Student: The target is a Uma2 family endonuclease from Verrucomicrobiota, possibly just one domain of it: MVTETLEKPLSYEEERGKPMPSENHAAIQINLGVEFARHREFRTYSELTLEFEGKTYTPDLSVYPRKALDLRHDQIRRTDPPLLVVEIFSPRQGYQDVMEKVDVYFRNGVKSCWIVSPPIHTITILGADGREEHHHSGVAKDPVTGLTADLEAVFS

The starting design is a 71-residue minibinder: MLTPFQIAKRIIEEGRGRGFRVNINAYDFDEHEVDVVDAETGEPDEAATEELREKFIAALEEYRRERAAAQ

The predicted pose of the binder on its target:
């Protein structure tokens, strides 16, 4: 036993550091996942919990190099960073919260972060090297992974 | 042009440089909550809230206008 106090169970939002997904958020998450899944050299996870700096984070999507799953020995969280994470901006999620998560992701080894902003039909791609680009139409291409997403398909 | 995420980031960073913690929450494109508190005490700062809210809204309106013109 390593805890100093008894803690009540965390709520979904407390454990993941984000609100429950809305209808638009849920739809866009799967649409973007479909776009990424065509790139078979990677594996895209939805709602995979990561542990960095003693805290848990659950990006909407995370992307790793592809390798076979071990279905007999499951993991509830990973401590090695994905190459890319996606955060879909939710109506009840503050900009400051997303900024803080992105900072944690980059200092822990994530290389790219996609911020999806549904109301304005945009994707902002942030790189660990400080580069920023945004897309409001056409095909977005991640400079690190080469993953692509057609914005029309994502926001459809 | 700056996206709403980049606009929010700049305003939050400006507030931090002035000793504030800035919260910007978006419920939809037309509805935002901005509140500013003293970073040390946690007390709301009404004047800074009004100032930074106005900056955010003005920048967001400029973005919307530029976005519409680009279509």

How does it sit on the target?

Tutor: Every structure and binding effect here is predicted by computation, and none is measured in a laboratory. The binder's first helix lays F5, A8, K9 and I12 against a largely hydrophobic patch around target Y95 and M99. Its first strand runs alongside, with a backbone hydrogen bond between I24 and target Y95. From its second helix, Y63 and R67 reach the target loop at I120.

Student: What does the first round's change, N25V in the first strand, do?

Tutor: It is predicted to diminish binding. N25 only grazes target Q93, G94 and Q96, and the valine variant has no reliable pose, so the contacts leave the loss unexplained. The starting design remains the parent, the design on which the next change is made.

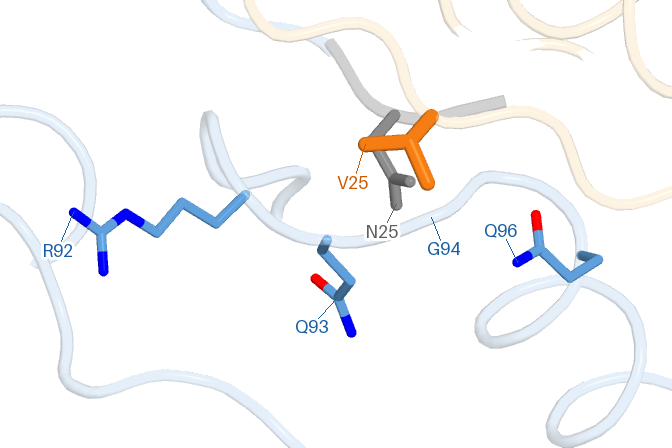
N25V, with the old side chain in gray, the new one in orange and target R92, Q93, G94 and Q96 in blue. Dashes in these pictures mark polar contacts in a single prediction; the text counts only contacts that most of the models share.

Student: What about F5A, in the first helix?

Tutor: It ranks lower. The phenylalanine nestles among target Y95, V98, M99, I115 and L126. The variant cannot be placed with confidence, but a lone methyl group presumably leaves much of that hydrophobic surface uncovered.

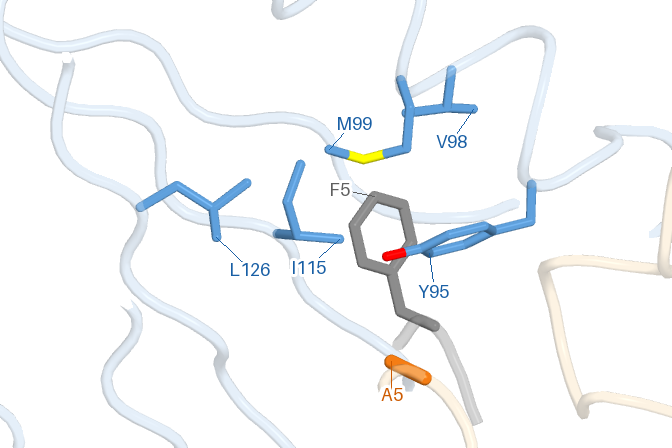
F5A among target Y95, V98, M99, I115 and L126.

Student: And two arginines, E13R/N23R?

Tutor: The pair comes out behind in the prediction. E13 hardly reaches target M99, whereas N23 rests against target Q96 and hydrogen-bonds to it. The new pose is uncertain. Arginine may be too long for that close polar contact, though either change could be responsible.

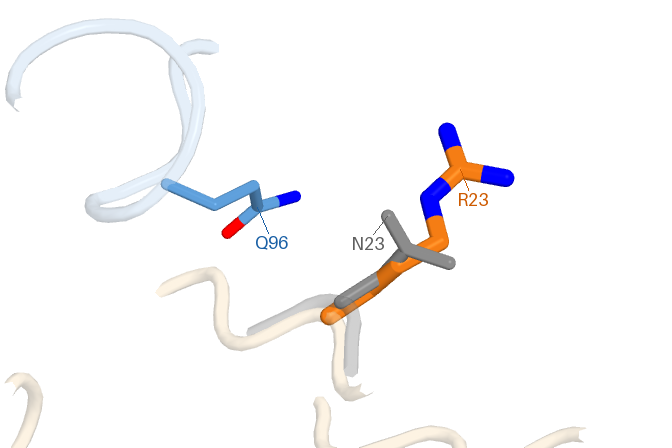
N23R beside target Q96.

Student: How does A8R/R67K fare, with a change in each helix?

Tutor: It is a poorer predicted binder, with no settled pose. In the parent, A8 lies against target Y95, while R67 hydrogen-bonds to the backbone of target I120 and leans on H136. Arginine might crowd the first site, and lysine lacks the broad guanidinium group available at the second.

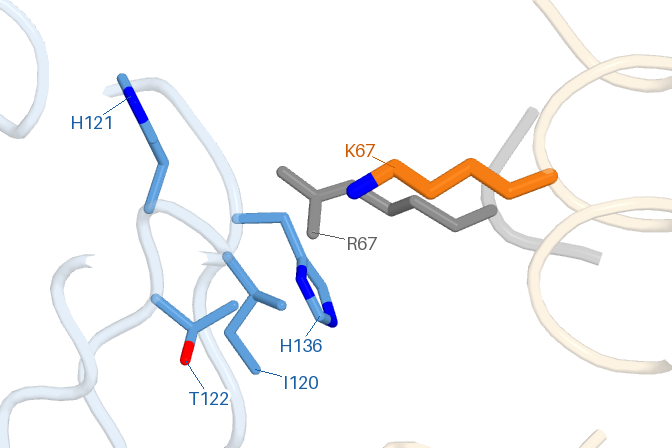
R67K with target I120, H121, T122 and H136.

Student: What happens with three neighbors on the strand, N25P/A26D/Y27R?

Tutor: The calculation strongly disfavors them. N25 has only glancing contacts, but A26 meets target F89 and Y27 meets target R92. With no trustworthy new pose, we can only infer causes: proline removes a backbone NH and can distort a strand, while aspartate brings charge to an aromatic contact.

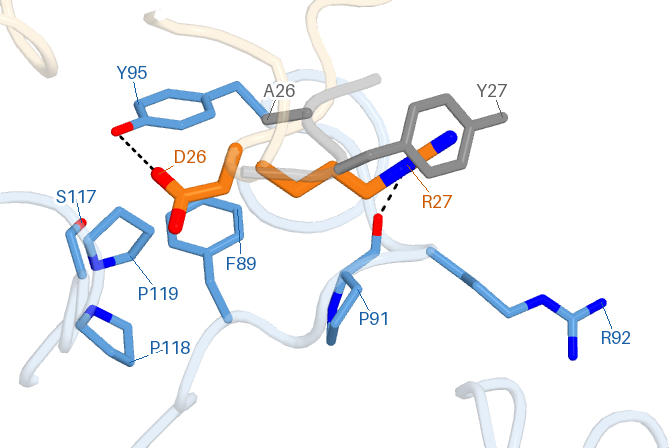
A26D and Y27R near target F89, P91, R92 and Y95.

Student: And A8V/K9Q/V34I?

Tutor: That ranks far lower, and its placement is unresolved. A8 and K9 originally touch target Y95 and M99 respectively, while V34, in the second strand, has no lasting target contact. Branched valine suits a helix less well than alanine, and glutamine removes a positive charge, but their effects cannot be separated.

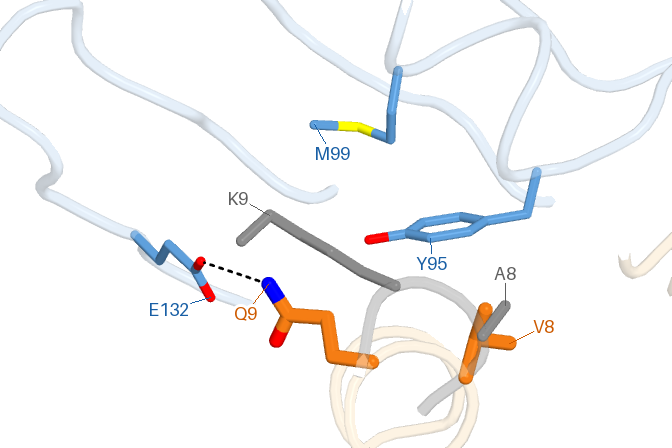
K9Q and A8V with target Y95, M99 and E132.

Student: What does P4R/F5N/E13D do to the prediction?

Tutor: It is predicted to diminish binding greatly. P4 sits against target I120, F5 covers the hydrophobic patch, and E13 is marginal. No dependable pose emerges, plausibly because two nonpolar contacts pass to charged or polar groups that are costly to bury.

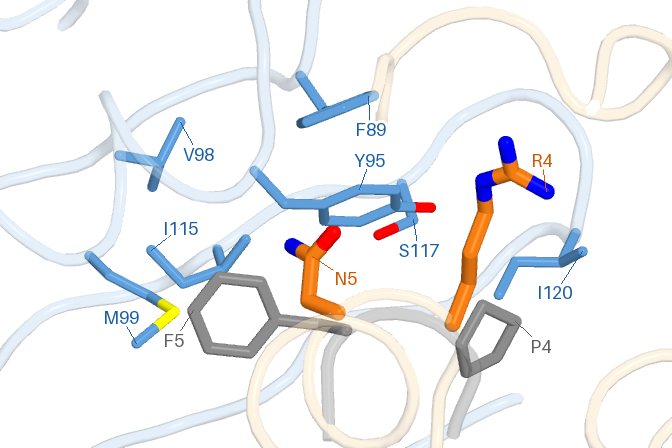
F5N and P4R laid onto the parent's pose, near target Y95, M99, I115 and I120.

Student: How about F5K/N23V/A26E?

Tutor: It comes out far behind, without a convincing pose. Charges replace both the ring on the hydrophobic patch and the methyl against target F89. Valine also cannot make N23's side-chain hydrogen bond to target Q96. Any of these could contribute.

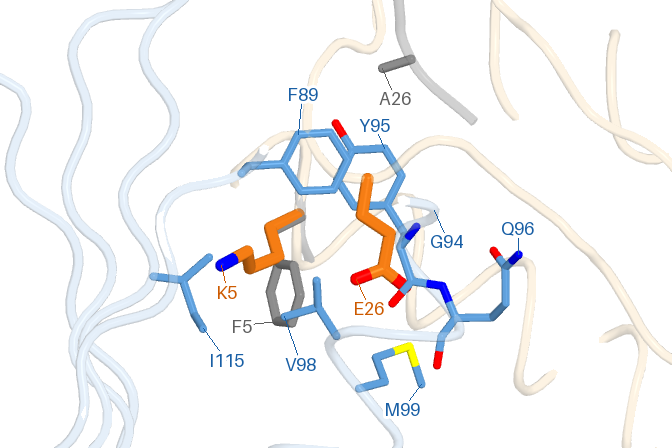
F5K and A26E laid onto the parent's pose, near target F89, Y95, M99 and I115.

Student: And G15A/N23S?

Tutor: This pair is disfavored by the calculation. G15, in the first helix, makes no consistent target contact. Serine may be too short to reproduce N23's bond to target Q96, but the pose is too uncertain to tell.

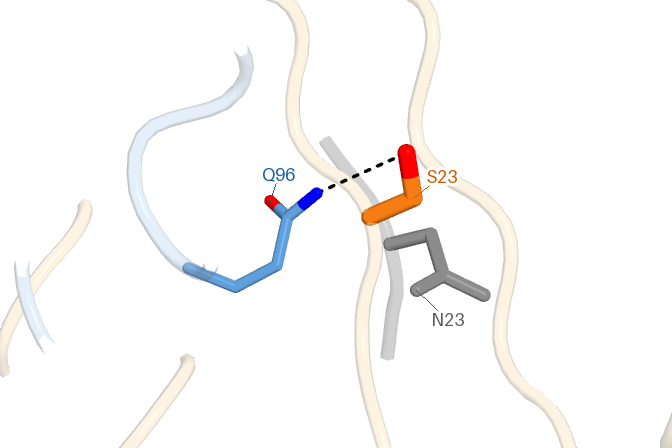
N23S beside target Q96.

Student: Where does F5I/N25Q rank?

Tutor: Far lower, with no clear placement. Isoleucine is still hydrophobic, so the patch around target Y95 and M99 may need the reach and flat face of a ring. However, lengthening the lightly engaged N25 could also matter.

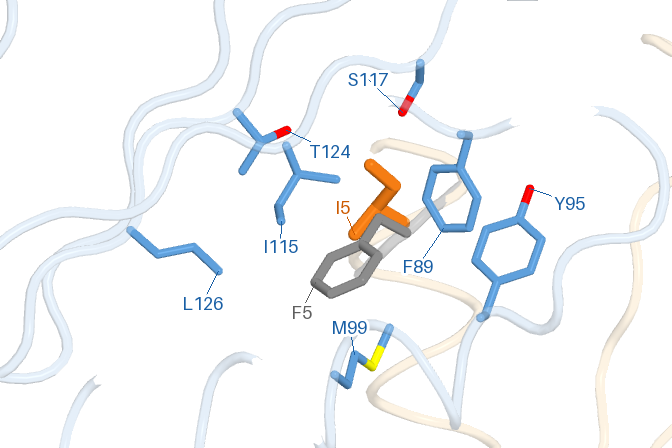
F5I among target F89, Y95, M99, I115 and L126.

Student: What comes of A8I/A26S?

Tutor: A poorer predicted binder. The two alanines lie against aromatic rings, A8 on target Y95 and A26 on target F89. Their replacements cannot be located reliably. Isoleucine may be too bulky at the first site, or serine too polar at the second.

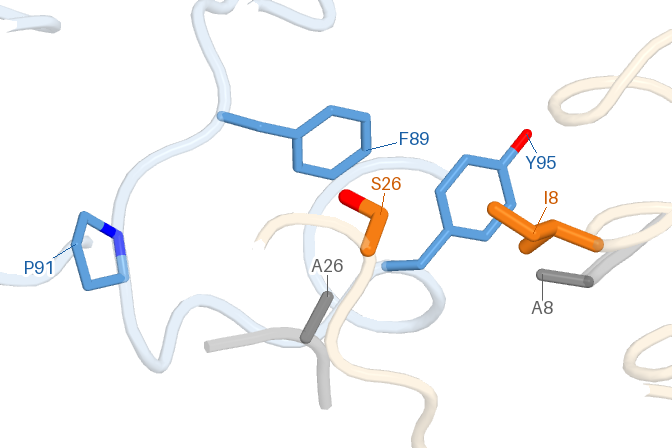
A26S and A8I with target F89, P91 and Y95.

Student: What about Y27K?

Tutor: It is predicted to boost binding, and becomes the parent. The tyrosine rests on target R92, whereas lysine merely brushes P91. Next door, binder A26 gains a backbone-to-backbone hydrogen bond with target R92. The benefit may therefore come from how the strand settles, since lysine itself touches so little.

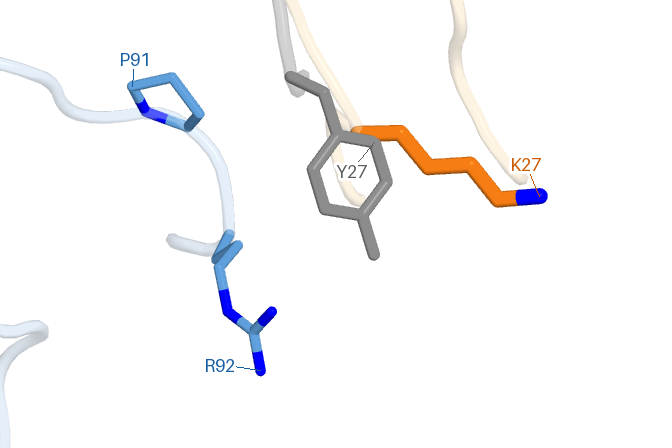
Y27K beside target P91 and R92.

Student: On that parent, how does I12Y/A26S do?

Tutor: It falls far behind in the prediction and has no reliable pose. I12 fits against target Y95, Q96 and M99, where tyrosine may be too large. A26 supplies the backbone bond to target R92, and since A26S appears in another losing pair, tyrosine cannot take all the blame.

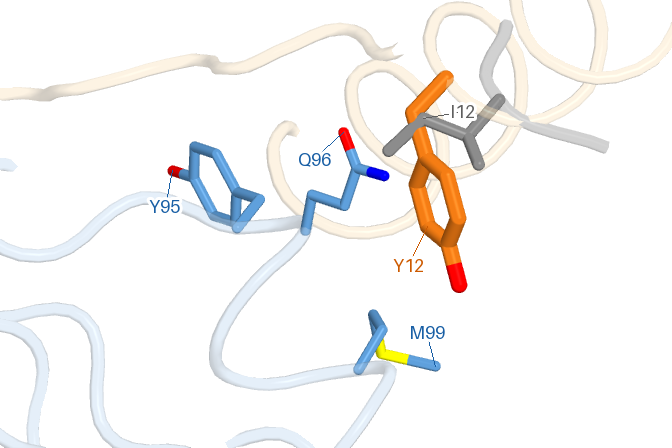
I12Y with target Y95, Q96 and M99.

Student: And F5Y/N25V/A48V?

Tutor: It ranks higher, so all three are carried forward. Y5 keeps the ring's contacts with target M99, I115 and L126, and touches Y95 and T124 in place of V98. V25 now lies against target R92, while position 48 in the second helix still has no steady contact. Binder Y63 leaves target I120 to touch and hydrogen-bond with H134. Binder A26 loses its bond to target R92, and binder F29 its contact with target P119.

N25V alone ranks lower on the starting design, so either its effect depends on context or the other changes outweigh it.

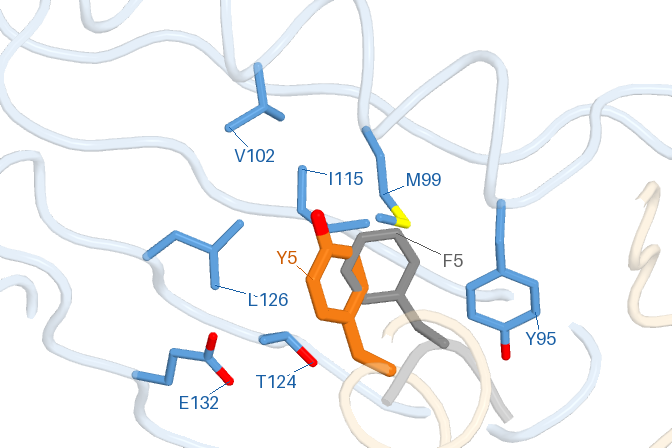
F5Y among target Y95, M99, I115, T124 and L126.

Student: What is the result of K9R/A26M?

Tutor: The calculation favors it, making it the new parent. R9 preserves the lysine's contact with target M99 and its salt bridge to E132. A26 touches target P119 in the preceding parent, whereas methionine reaches target Y95 and I120. That flexible hydrophobic side chain is a plausible source of the gain, although the round does not isolate it.

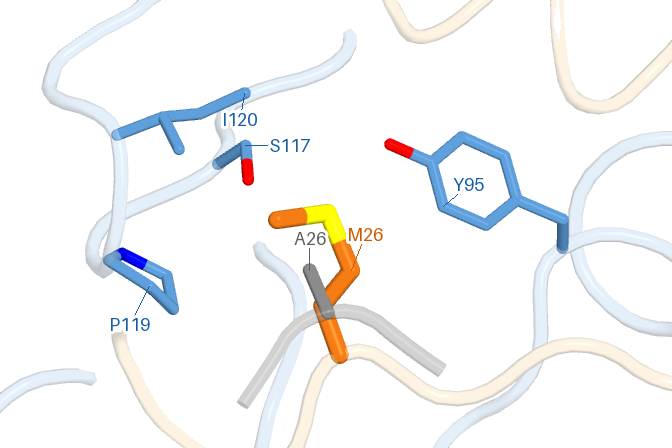
A26M with target Y95, S117, P119 and I120.

Student: How does I24L/Y63R compare?

Tutor: It is a much poorer predicted binder. L24 retains both the backbone bond and the packing with target Y95. R63, however, gives up the tyrosine's contact and hydrogen bond with target H134 and scarcely reaches H136. Binder R67 also loses its bond to target I120, and binder V25 its contact with target Q93. New salt bridges from binder R21 to target D97 and E100 apparently do not compensate. Position 63 is the likelier cause.

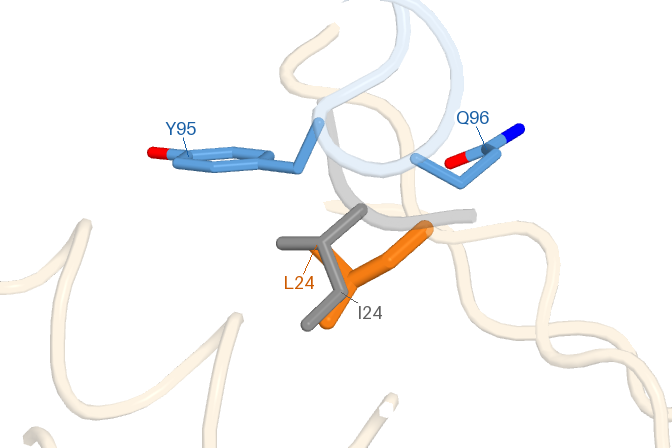
I24L beside target Y95 and Q96.

Student: And Q6Y/Y63N/R64K?

Tutor: It ranks far lower. Y6 lies against target E132 and H134 but lacks the glutamine's hydrogen bond to E132. N63 loses hold of target H134, and K64 lacks even the arginine's faint touch on I120. The pose shifts: binder M1, T3 and P4 gain contacts, while M26 leaves target I120. Again a large loss accompanies removal of Y63, suggesting that it helps anchor the second helix.

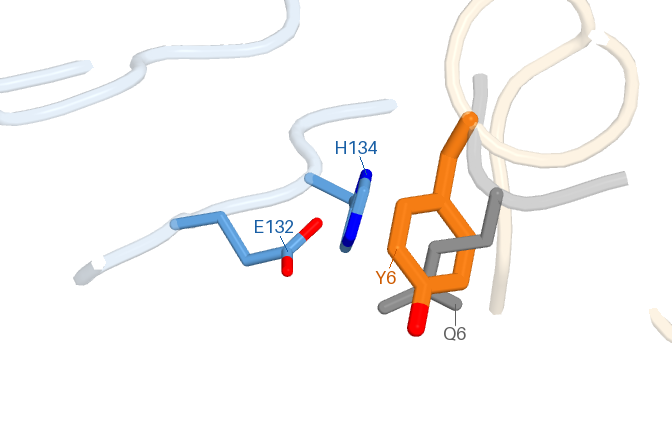
Q6Y beside target E132 and H134.

Student: What does Q6R/N23D do?

Tutor: It comes out ahead in the prediction and becomes the parent. R6 replaces a hydrogen bond to target E132 with a salt bridge. N23 only skims the target by this stage, whereas D23 sits against target G94 and Q96 and hydrogen-bonds to the backbone of Y95 and Q96. Those two begin a helix, where exposed NH groups suit a carboxylate.

Binder R9 switches its salt bridge from target E132 to D103, binder R16 pairs with target E100, and binder T3 bonds to target E132. Meanwhile Y5 loses target I115 and T124. Better charge pairing may explain the gain, but neither change is tested alone.

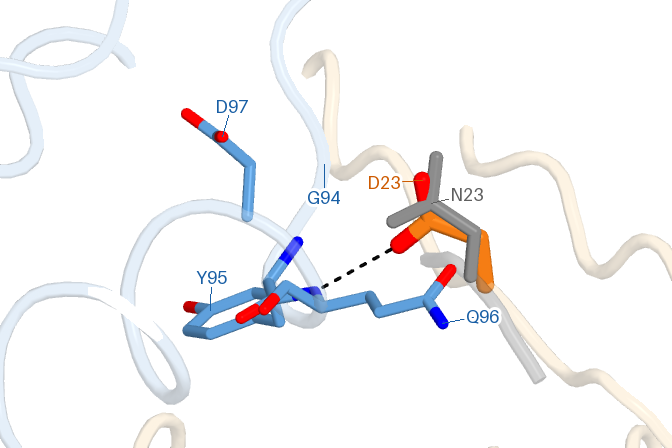
N23D with target G94, Y95, Q96 and D97.

Student: And A8V/D28N?

Tutor: That is predicted to diminish binding, so the parent stays. V8 touches target M99 as well as Y95, and a few contacts appear elsewhere. Yet binder I12 loses those same two residues, and binder R9 loses its bridge to target D103. Position 28 only grazes target P119 and I120 either way. Valine may be gaining contact at its neighbors' expense.

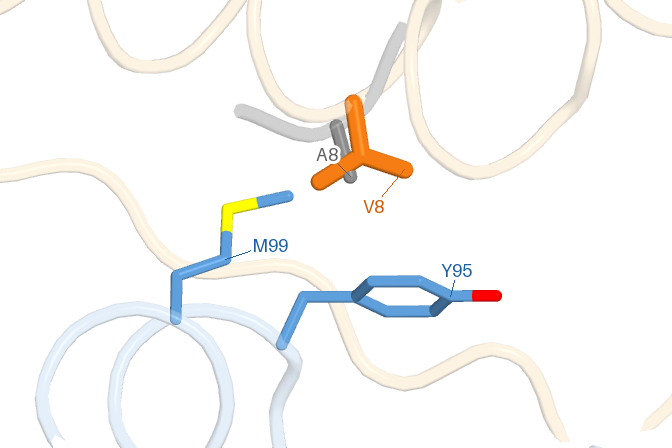
A8V beside target Y95 and M99.

Student: Which design is best overall?

Tutor: The one carrying F5Y/Q6R/K9R/N23D/N25V/A26M/Y27K/A48V. It ranks far higher than the start, and its interface is predicted with confidence.

Its sequence is: MLTPYRIARRIIEEGRGRGFRVDIVMKDFDEHEVDVVDAETGEPDEAVTEELREKFIAALEEYRRERAAAQ

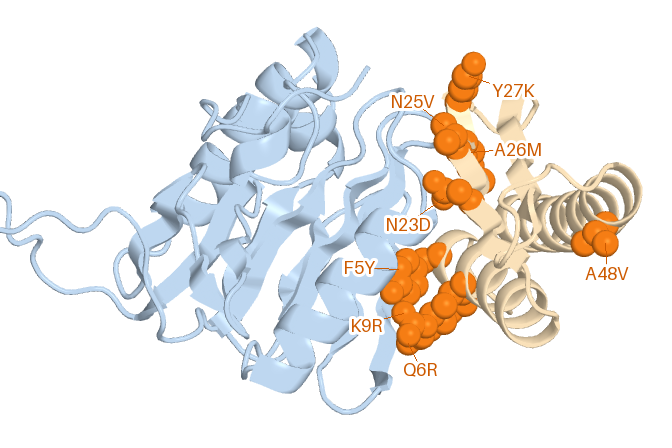
The final complex, with the target pale blue, the binder pale orange and side chains that differ from the start as orange spheres.

Student: So what does this target want from a binder?

Tutor: The predictions favor a hydrophobic helix face over target Y95 and M99, with an aromatic ring at binder position 5, a small alanine at 8 and isoleucine at 12. Around it they favor complementary charges, with binder R6, R9 and R16 meeting target E132, D103 and E100 respectively.

Along the binder's strand, they favor aspartate at 23 to cap the target helix, a backbone bond from I24 to target Y95, and a nonpolar methionine at 26, which joins binder P4 and F29 around target I120. Lysine is preferred to tyrosine at 27, despite making little contact. On the second helix, Y63 offers a ring and a hydrogen bond to target H134, while R67 bonds to the backbone of target I120.

The calculation disfavors designs that remove the ring at 5 or 63, enlarge 8 or 12, or put acidic or small polar side chains at 26. Most of these preferences are inferred from combined changes, so the clearest lessons are those isolated by F5A and Y27K.